User: I want to understand what improves a small binder against 5-formyltetrahydrofolate cyclo-ligase, a bacterial enzyme of folate metabolism.
The target sequence is MTKAEIRRRLLAAREQLSPTERQEYSLAIAEHLWAQPEYLMARALHVYLPIRGEVDTQPIIERAWSEGKSVFVPVVTHDASELAHAVMTADSQLDEGPYGIPAPADAVLLGTAELDGYSPLVLVPLVAFDRMLYRVGYGKGYYDRFLSSVPFVRFGLAYAMQFVEEIPREEHDQQLDAVITELGVVRR
The starting binder, 66 residues long, is SEAEEYSKEIKEFEEKLKNGTFTEEDQDLLIEFVALGLYKFENNPEMQKQFKKLIKKHLKYERKQR
How does it sit?

Expert: In the model, two binder helices do the work. On helix 2, Ile31 lies against the target's Leu183, Gly184 and Val186, Glu32 forms a salt bridge with the target's Arg131, and Ala35 and Leu36 cover its Phe163. On helix 3, Ile55 and Leu59 rest on the target's Tyr25, while Lys52 pairs with its Glu21. Arg66, near the chain's end, pairs with the target's Glu31. Everything here, poses and outcomes alike, is computed by a structure prediction model and has not been tested by experiment.

User: Take Ile55Val/Leu59Lys, both on helix 3. What is the binding consequence of that variant?

Expert: Reduced binding, by a large predicted margin, so the starting design remains the current lead. Ile55 touches the target's Tyr25 and Leu183, and Leu59 touches Tyr25 and Glu182. With both swaps, the model no longer places the binder reliably, so there are no new contacts to interpret. Trimming one nonpolar side chain and charging another probably weakens this greasy patch, but the pair can't be split into separate effects.

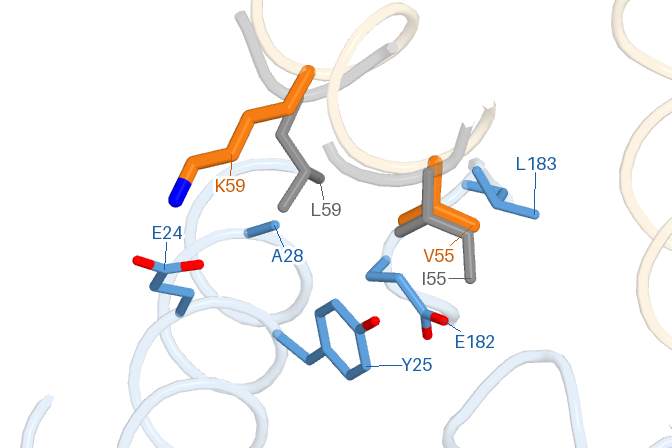
Ile55Val/Leu59Lys near the target's Glu24, Tyr25, Ala28, Glu182 and Leu183, with the old side chains gray, the new ones orange and the target's residues blue. Here and below, any dashes link polar atoms that lie close in one sampled model; the description keeps to bonds found in a majority of the models.

User: Now Leu38Ile/Leu59Lys, one swap on helix 2 and one on helix 3. Does that variant gain or lose affinity compared with the current lead?

Expert: It loses affinity, with a large predicted drop, and the lead stays put. Ile38 makes firmer contact with the target's Met161 than Leu38 does. Lys59 gives up Tyr25 and Glu182 for a salt bridge with the target's Glu31, and Arg66 loses some of its contact with that same Glu31. A likely reading is that the new charge pair doesn't repay the lost nonpolar contact, though two swaps were made together.

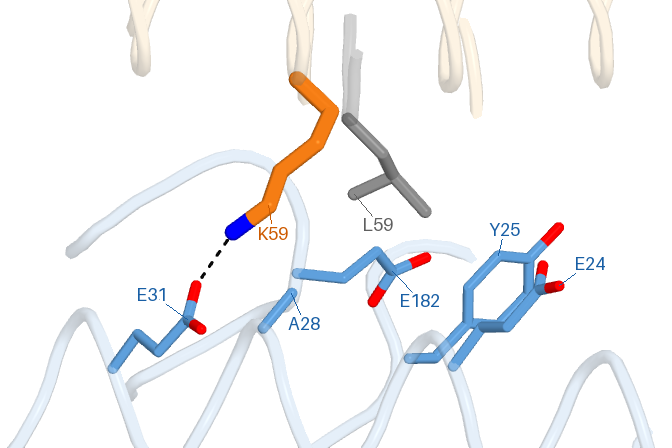
Leu59Lys beside the target's Glu24, Tyr25, Ala28, Glu31 and Glu182.

User: If I try Ile31Val in the middle of helix 2, what outcome should I anticipate?

Expert: A decline is predicted, so Ile31 stays. Val31 keeps the target's Leu183 and Gly184 but no longer reaches Val186. Nearby, Leu30, Glu32 and Leu36 each lose a contact, while Leu38 and Tyr39 gain some. The shorter side chain probably fills this nonpolar spot less well.

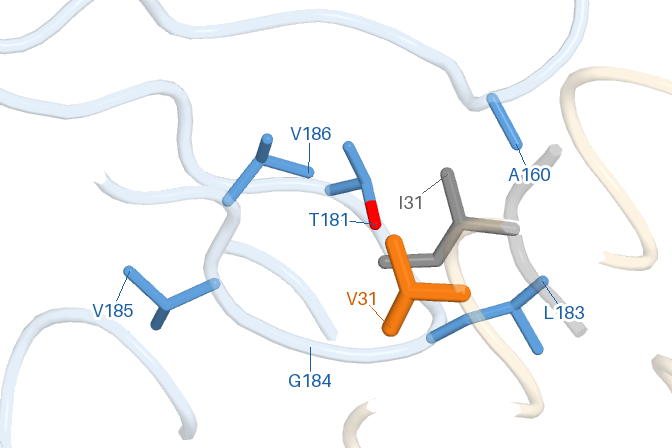
Ile31Val against the target's Ala160, Thr181, Leu183, Gly184, Val185 and Val186.

User: What do Ile55Met on helix 3 and Arg66Ser near the end of the chain do together?

Expert: Binding becomes much weaker in the prediction, and neither swap is kept. Met55 holds on to the target's Tyr25 and Leu183 and adds Glu182. Ser66 has no steady contact, whereas Arg66 pairs with the target's Glu31. The loss of that charge pair is a plausible cause, but Met55 can't be cleared, because the two swaps came together.

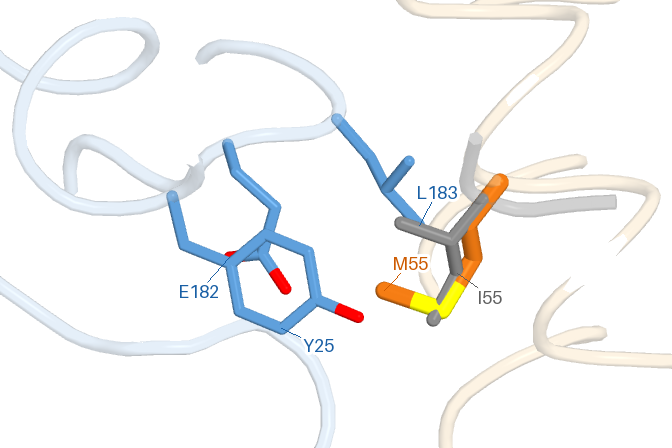
Ile55Met beside the target's Tyr25, Glu182 and Leu183.

User: Next is His58Met on helix 3, where His58 lies against the target's Leu183. How well does the binder bind after that?

Expert: Probably better than before, so His58Met is carried forward and this variant becomes the current lead. Met58 touches the same Leu183, and the neighbouring Glu62 adds contact with the target's His32. The contacts change little, so they explain only part of the gain. A nonpolar side chain may simply suit a leucine better than histidine does.

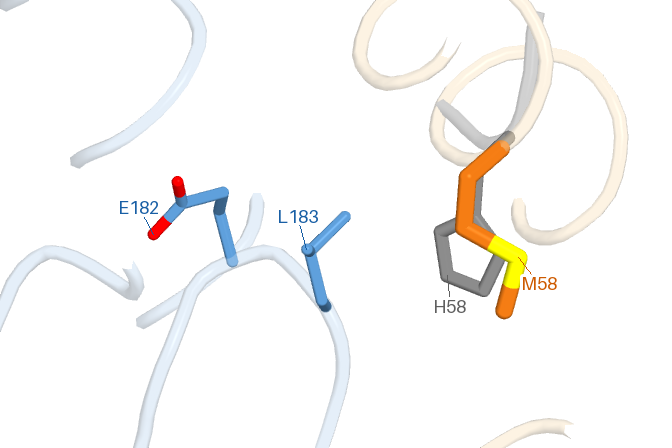
His58Met beside the target's Glu182 and Leu183.

User: On that new lead, does Glu32Ile on helix 2 raise binding?

Expert: It doesn't; the prediction is that it lowers it, and Glu32 is retained. Glu32 forms a salt bridge with the target's Arg131 and also touches Phe163. Ile32 keeps the Phe163 contact but can't pair with the arginine. Losing that charge partner is the likely cost.

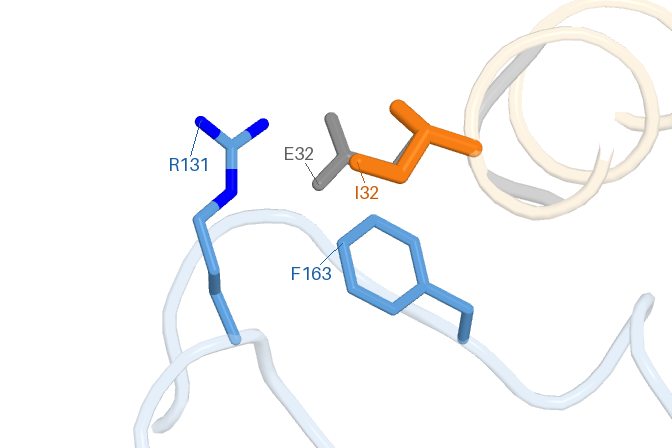
Glu32Ile beside the target's Arg131 and Phe163.

User: What about Ile31Phe/Tyr39Lys, both on helix 2? What is the consequence for binding?

Expert: Unaltered binding, as far as the prediction can tell, so the lead is unchanged. Phe31 leaves Leu183 and Gly184, keeps Val186, and reaches the target's Phe129, Ala160, Phe163 and Thr181. Tyr39 rests on the target's Arg9; Lys39 instead hydrogen-bonds through its side chain to the backbone of Met161 and Phe163. Glu42 picks up a salt bridge with Arg9, while Glu32 and Glu62 each lose a contact. Gains and losses seem to offset, and the share of each swap is unknown.

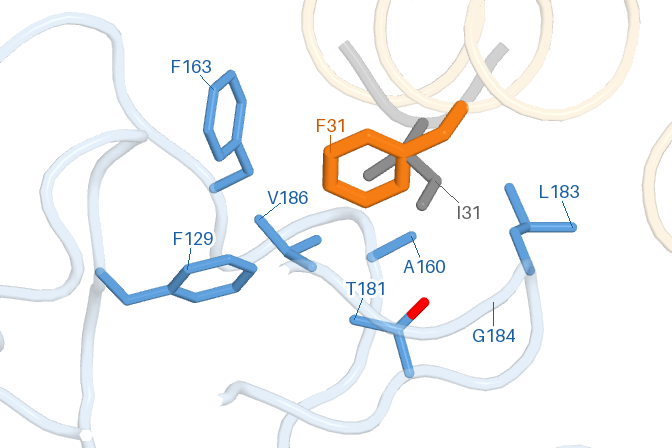
Ile31Phe among the target's Phe129, Ala160, Phe163, Thr181, Leu183, Gly184 and Val186.

User: And Ala35Phe/Leu38Met, also on helix 2: does it gain or lose affinity against the current lead?

Expert: Neither; predicted affinity is conserved, and the lead carries on as it was. Ala35 touches the target's Met161 and Phe163. Phe35 keeps Phe163 and extends to Phe129, Ala160, Thr181 and Val186, and Met38 makes firmer contact with Met161. In exchange, Ile31 loses Val186, Glu32 loses Phe163 and Leu36 loses Glu165. The large ring may be gaining contacts at its neighbours' expense.

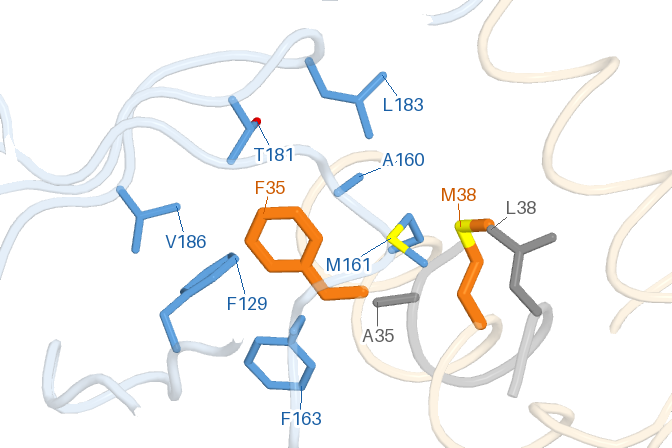
Ala35Phe/Leu38Met among the target's Phe129, Ala160, Met161, Phe163, Thr181, Leu183 and Val186.

User: If I try Tyr39Glu alone, with Tyr39 resting on the target's Arg9, what outcome should I anticipate?

Expert: Essentially no change is predicted, so Tyr39 stays. Glu39 replaces the tyrosine's contact with a salt bridge to the same Arg9. The opposite charges suit each other, but the exchange appears to be an even one.

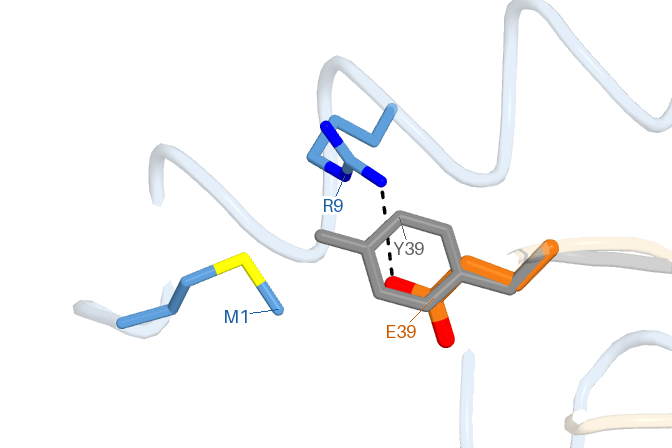
Tyr39Glu beside the target's Met1 and Arg9.

User: What consequence does Ile31Gln have, back at the middle of helix 2?

Expert: Binding becomes much weaker in the prediction, and Ile31 is kept. On paper Gln31 looks good: it still touches the target's Leu183, Gly184 and Val186, and adds hydrogen bonds to the backbone of Gly184 and Val185. Around it, though, Glu32 loses Phe163, Tyr39 loses Arg9 and Glu62 loses its packing on His32. The likely lesson is that a polar side chain pays a price in a nonpolar spot, even when it finds hydrogen bonds.

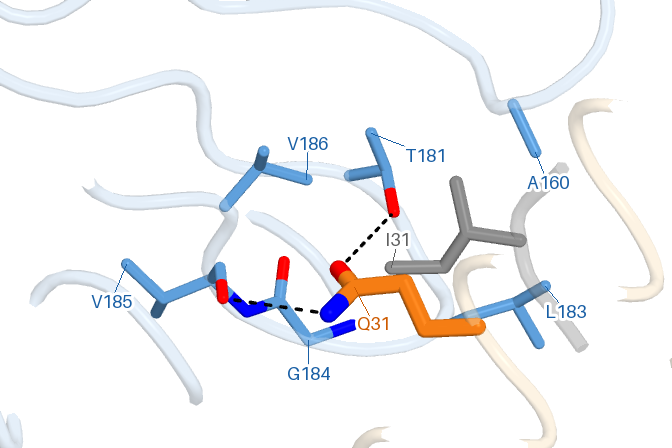
Ile31Gln against the target's Ala160, Thr181, Leu183, Gly184, Val185 and Val186.

User: Then Leu36Lys on helix 2 with Ile55Lys on helix 3. How well does the binder bind after both?

Expert: Probably less well than before, so both swaps are dropped. Lys36 pairs with the target's Glu165 but gives up Phe163 and sits near the like-charged Arg131. Lys55 keeps Tyr25 and Leu183 and gains a salt bridge with Glu182, while Lys52 loses some contact with Glu21. New charge pairs probably don't make up for two lost nonpolar side chains, though the contacts don't show which swap costs more.

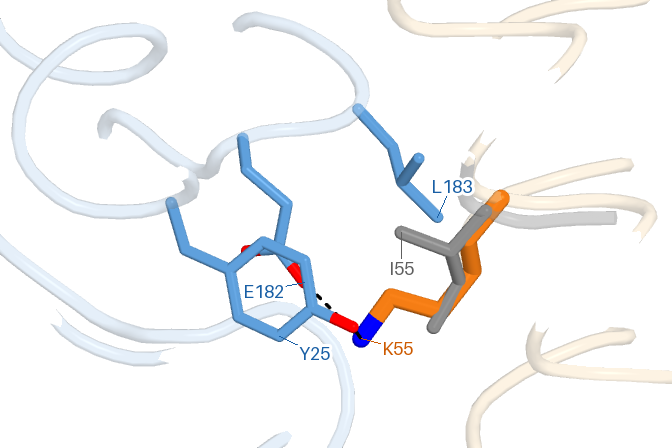
Ile55Lys beside the target's Tyr25, Glu182 and Leu183.

User: Does Lys56Arg raise binding? Lys56 is on helix 3, with only a fleeting contact to the target's Glu24.

Expert: It doesn't; predicted binding is flat, and Lys56 remains. Arg56 has no lasting contact with the target. The swap keeps the positive charge at a position that hardly takes part, which fits the lack of effect.

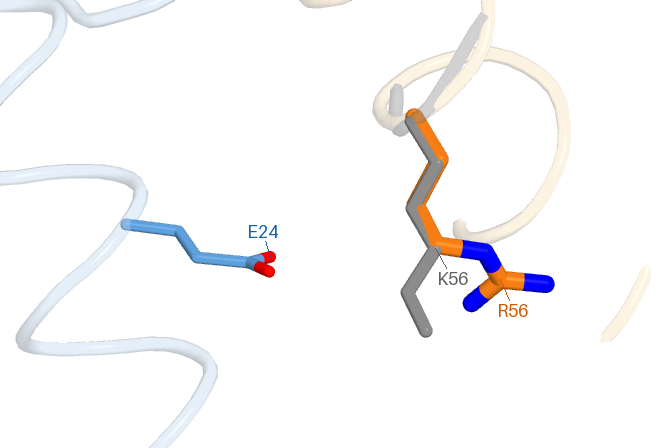
Lys56Arg beside the target's Glu24.

User: Consider Ala35Leu/Leu36Tyr, neighbours on helix 2. What is the binding consequence?

Expert: Enhanced binding is predicted, so both swaps are carried forward and this variant is the current lead, with Met58 still in place. Leu35 keeps the target's Phe163 and adds Phe129 and Ala160. Tyr36 stays on Phe163 but gives up Glu165. Leu38 now touches Ala160, and Tyr39 moves from Arg9 to Val164 and Glu165. Ile31 and Glu32 each lose a contact. Fuller nonpolar cover of this patch is a likely reason, but the two swaps were not separated.

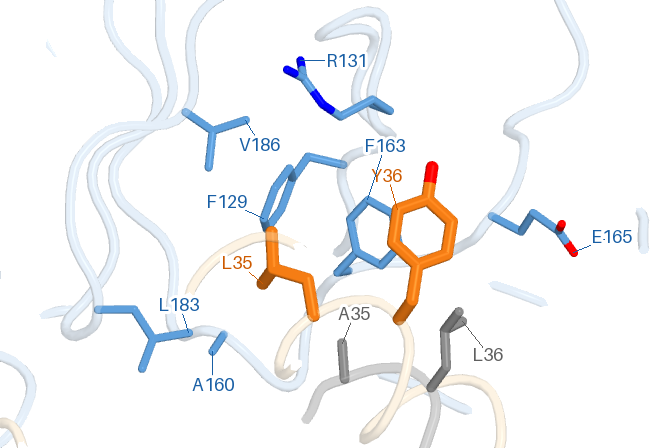
Ala35Leu/Leu36Tyr among the target's Phe129, Arg131, Ala160, Phe163, Glu165, Leu183 and Val186.

User: From that lead, does Met58Thr/Glu62Arg, both on helix 3, gain or lose affinity?

Expert: Neither; affinity is predicted to hold, and the lead keeps Met58 and Glu62. Met58 has only a slight contact with the target's Leu183 here, and Thr58 has none that lasts. Arg62 keeps the hydrogen bond to the target's His32 and also lies against it, while Arg66 loses some contact with Glu31. These small changes may cancel out.

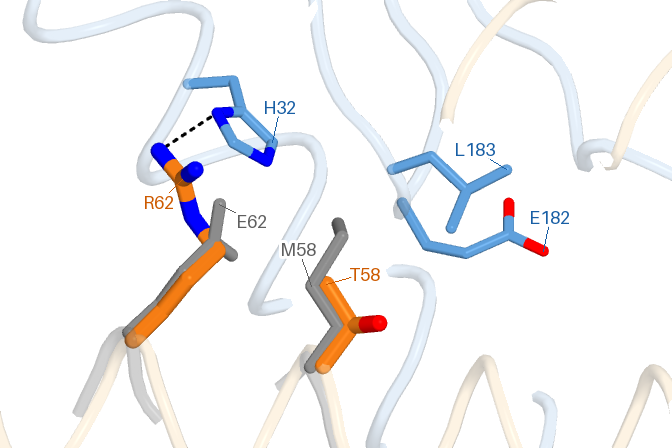
Met58Thr/Glu62Arg beside the target's His32, Glu182 and Leu183.

User: If I try Lys56Glu/Glu62Pro on the same helix, what outcome should I anticipate?

Expert: A decline is predicted, and the lead stands. Neither Lys56 nor Glu56 has a steady contact. Pro62 loses the hydrogen bond to the target's His32, and Arg66 loses its salt bridge with Glu31. Proline tends to disrupt helices, which may be what disturbs this end of the binder, though Lys56Glu could also contribute.

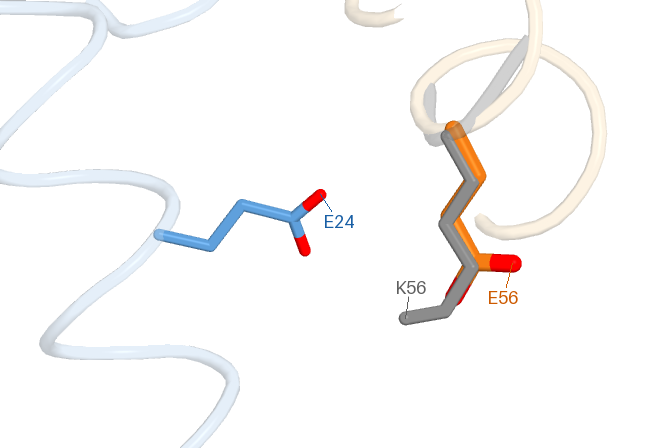
Lys56Glu beside the target's Glu24.

User: What does Leu59Tyr on helix 3 do to binding, with Leu59 resting on the target's Tyr25 and Glu182?

Expert: Binding becomes much weaker in the prediction, so Leu59 stays. Tyr59 keeps both contacts and adds the target's Ala28. Yet Ile55 loses Tyr25, Glu62 loses its hydrogen bond to His32, and Arg66 loses some contact with Glu31. The bulkier ring probably disturbs its neighbours more than it helps.

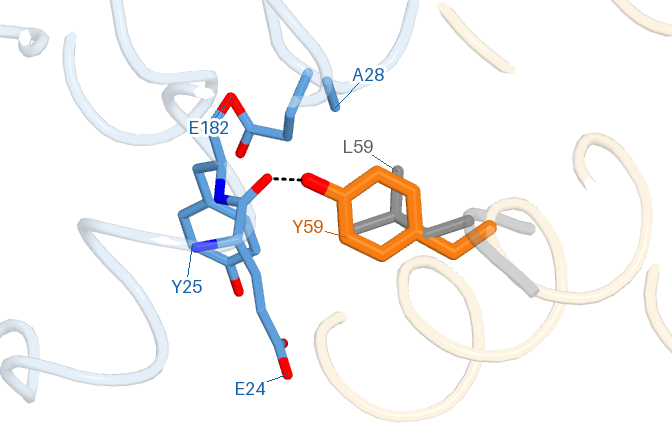
Leu59Tyr beside the target's Glu24, Tyr25, Ala28 and Glu182.

User: And Gln27Arg, at the start of the helix 2 contact, where the Gln27 side chain hydrogen-bonds to the backbone of the target's Leu183? How well does the binder bind after it?

Expert: Probably about as well as before, so Gln27 is kept. Arg27 loses that hydrogen bond and has only light contact with the target's His32 and Leu183. The bond seems to add little to the prediction, although the contacts don't show what offsets its loss.

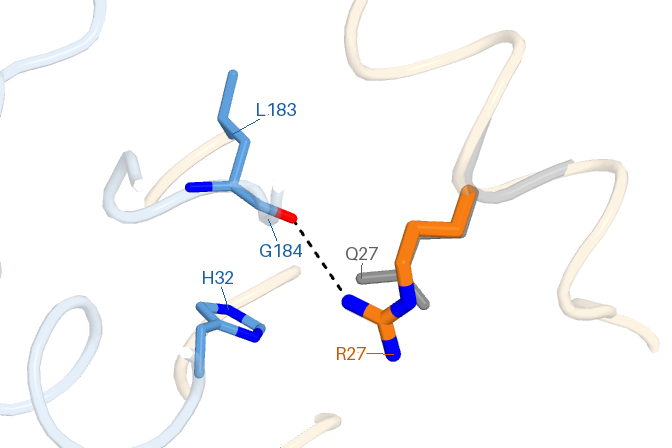
Gln27Arg beside the target's His32, Leu183 and Gly184.

User: Which design is the overall best, then?

Expert: The one carrying His58Met and Ala35Leu/Leu36Tyr. It is predicted to bind better than the starting design, and its interface is modelled with confidence.
Its sequence is SEAEEYSKEIKEFEEKLKNGTFTEEDQDLLIEFVLYGLYKFENNPEMQKQFKKLIKKMLKYERKQR

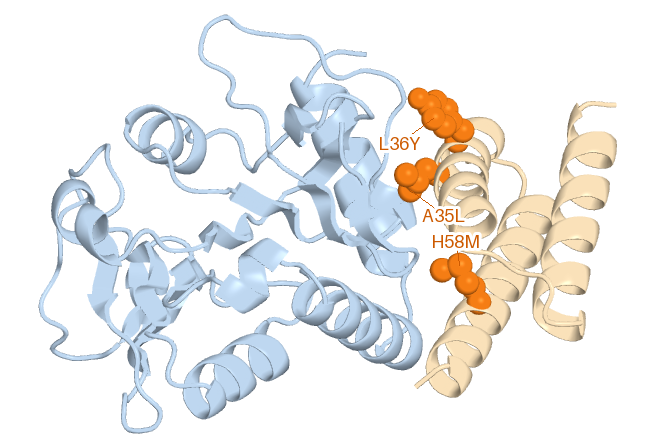
The whole final complex, with the target pale blue, the binder pale orange and the side chains that differ from the start shown as orange spheres.

User: So what does this target want from a binder?

Expert: The predictions favor a nonpolar core with charges placed around it. At 31, isoleucine suits the target's Leu183, Gly184 and Val186: valine is predicted worse and glutamine much worse, while phenylalanine holds level only alongside a second swap. At 59, keep leucine. Tyrosine alone is strongly disfavored, and lysine appears only in pairs that fare badly. At 55, isoleucine is the safe choice, though every alternative was tried with another swap.

Around the target's Phe163, leucine at 35 with tyrosine at 36 is favored as a pair. A nonpolar residue at 58 helped when methionine replaced histidine, but the later threonine pair held level, so that position may be forgiving.

For charge, keep Glu32 opposite the target's Arg131. Arg66 opposite Glu31 is probably worth keeping too, though its one replacement came with another swap. Lys52 opposite Glu21 was never varied. Positions 27 and 39 tolerate the changes tried, as does 56 when the positive charge is kept. At 62, arginine was tolerated in a pair, while proline is best avoided.

Above all, avoid trading nonpolar contact in the core for a new hydrogen bond or salt bridge. Several variants made that trade, and none is predicted to improve binding.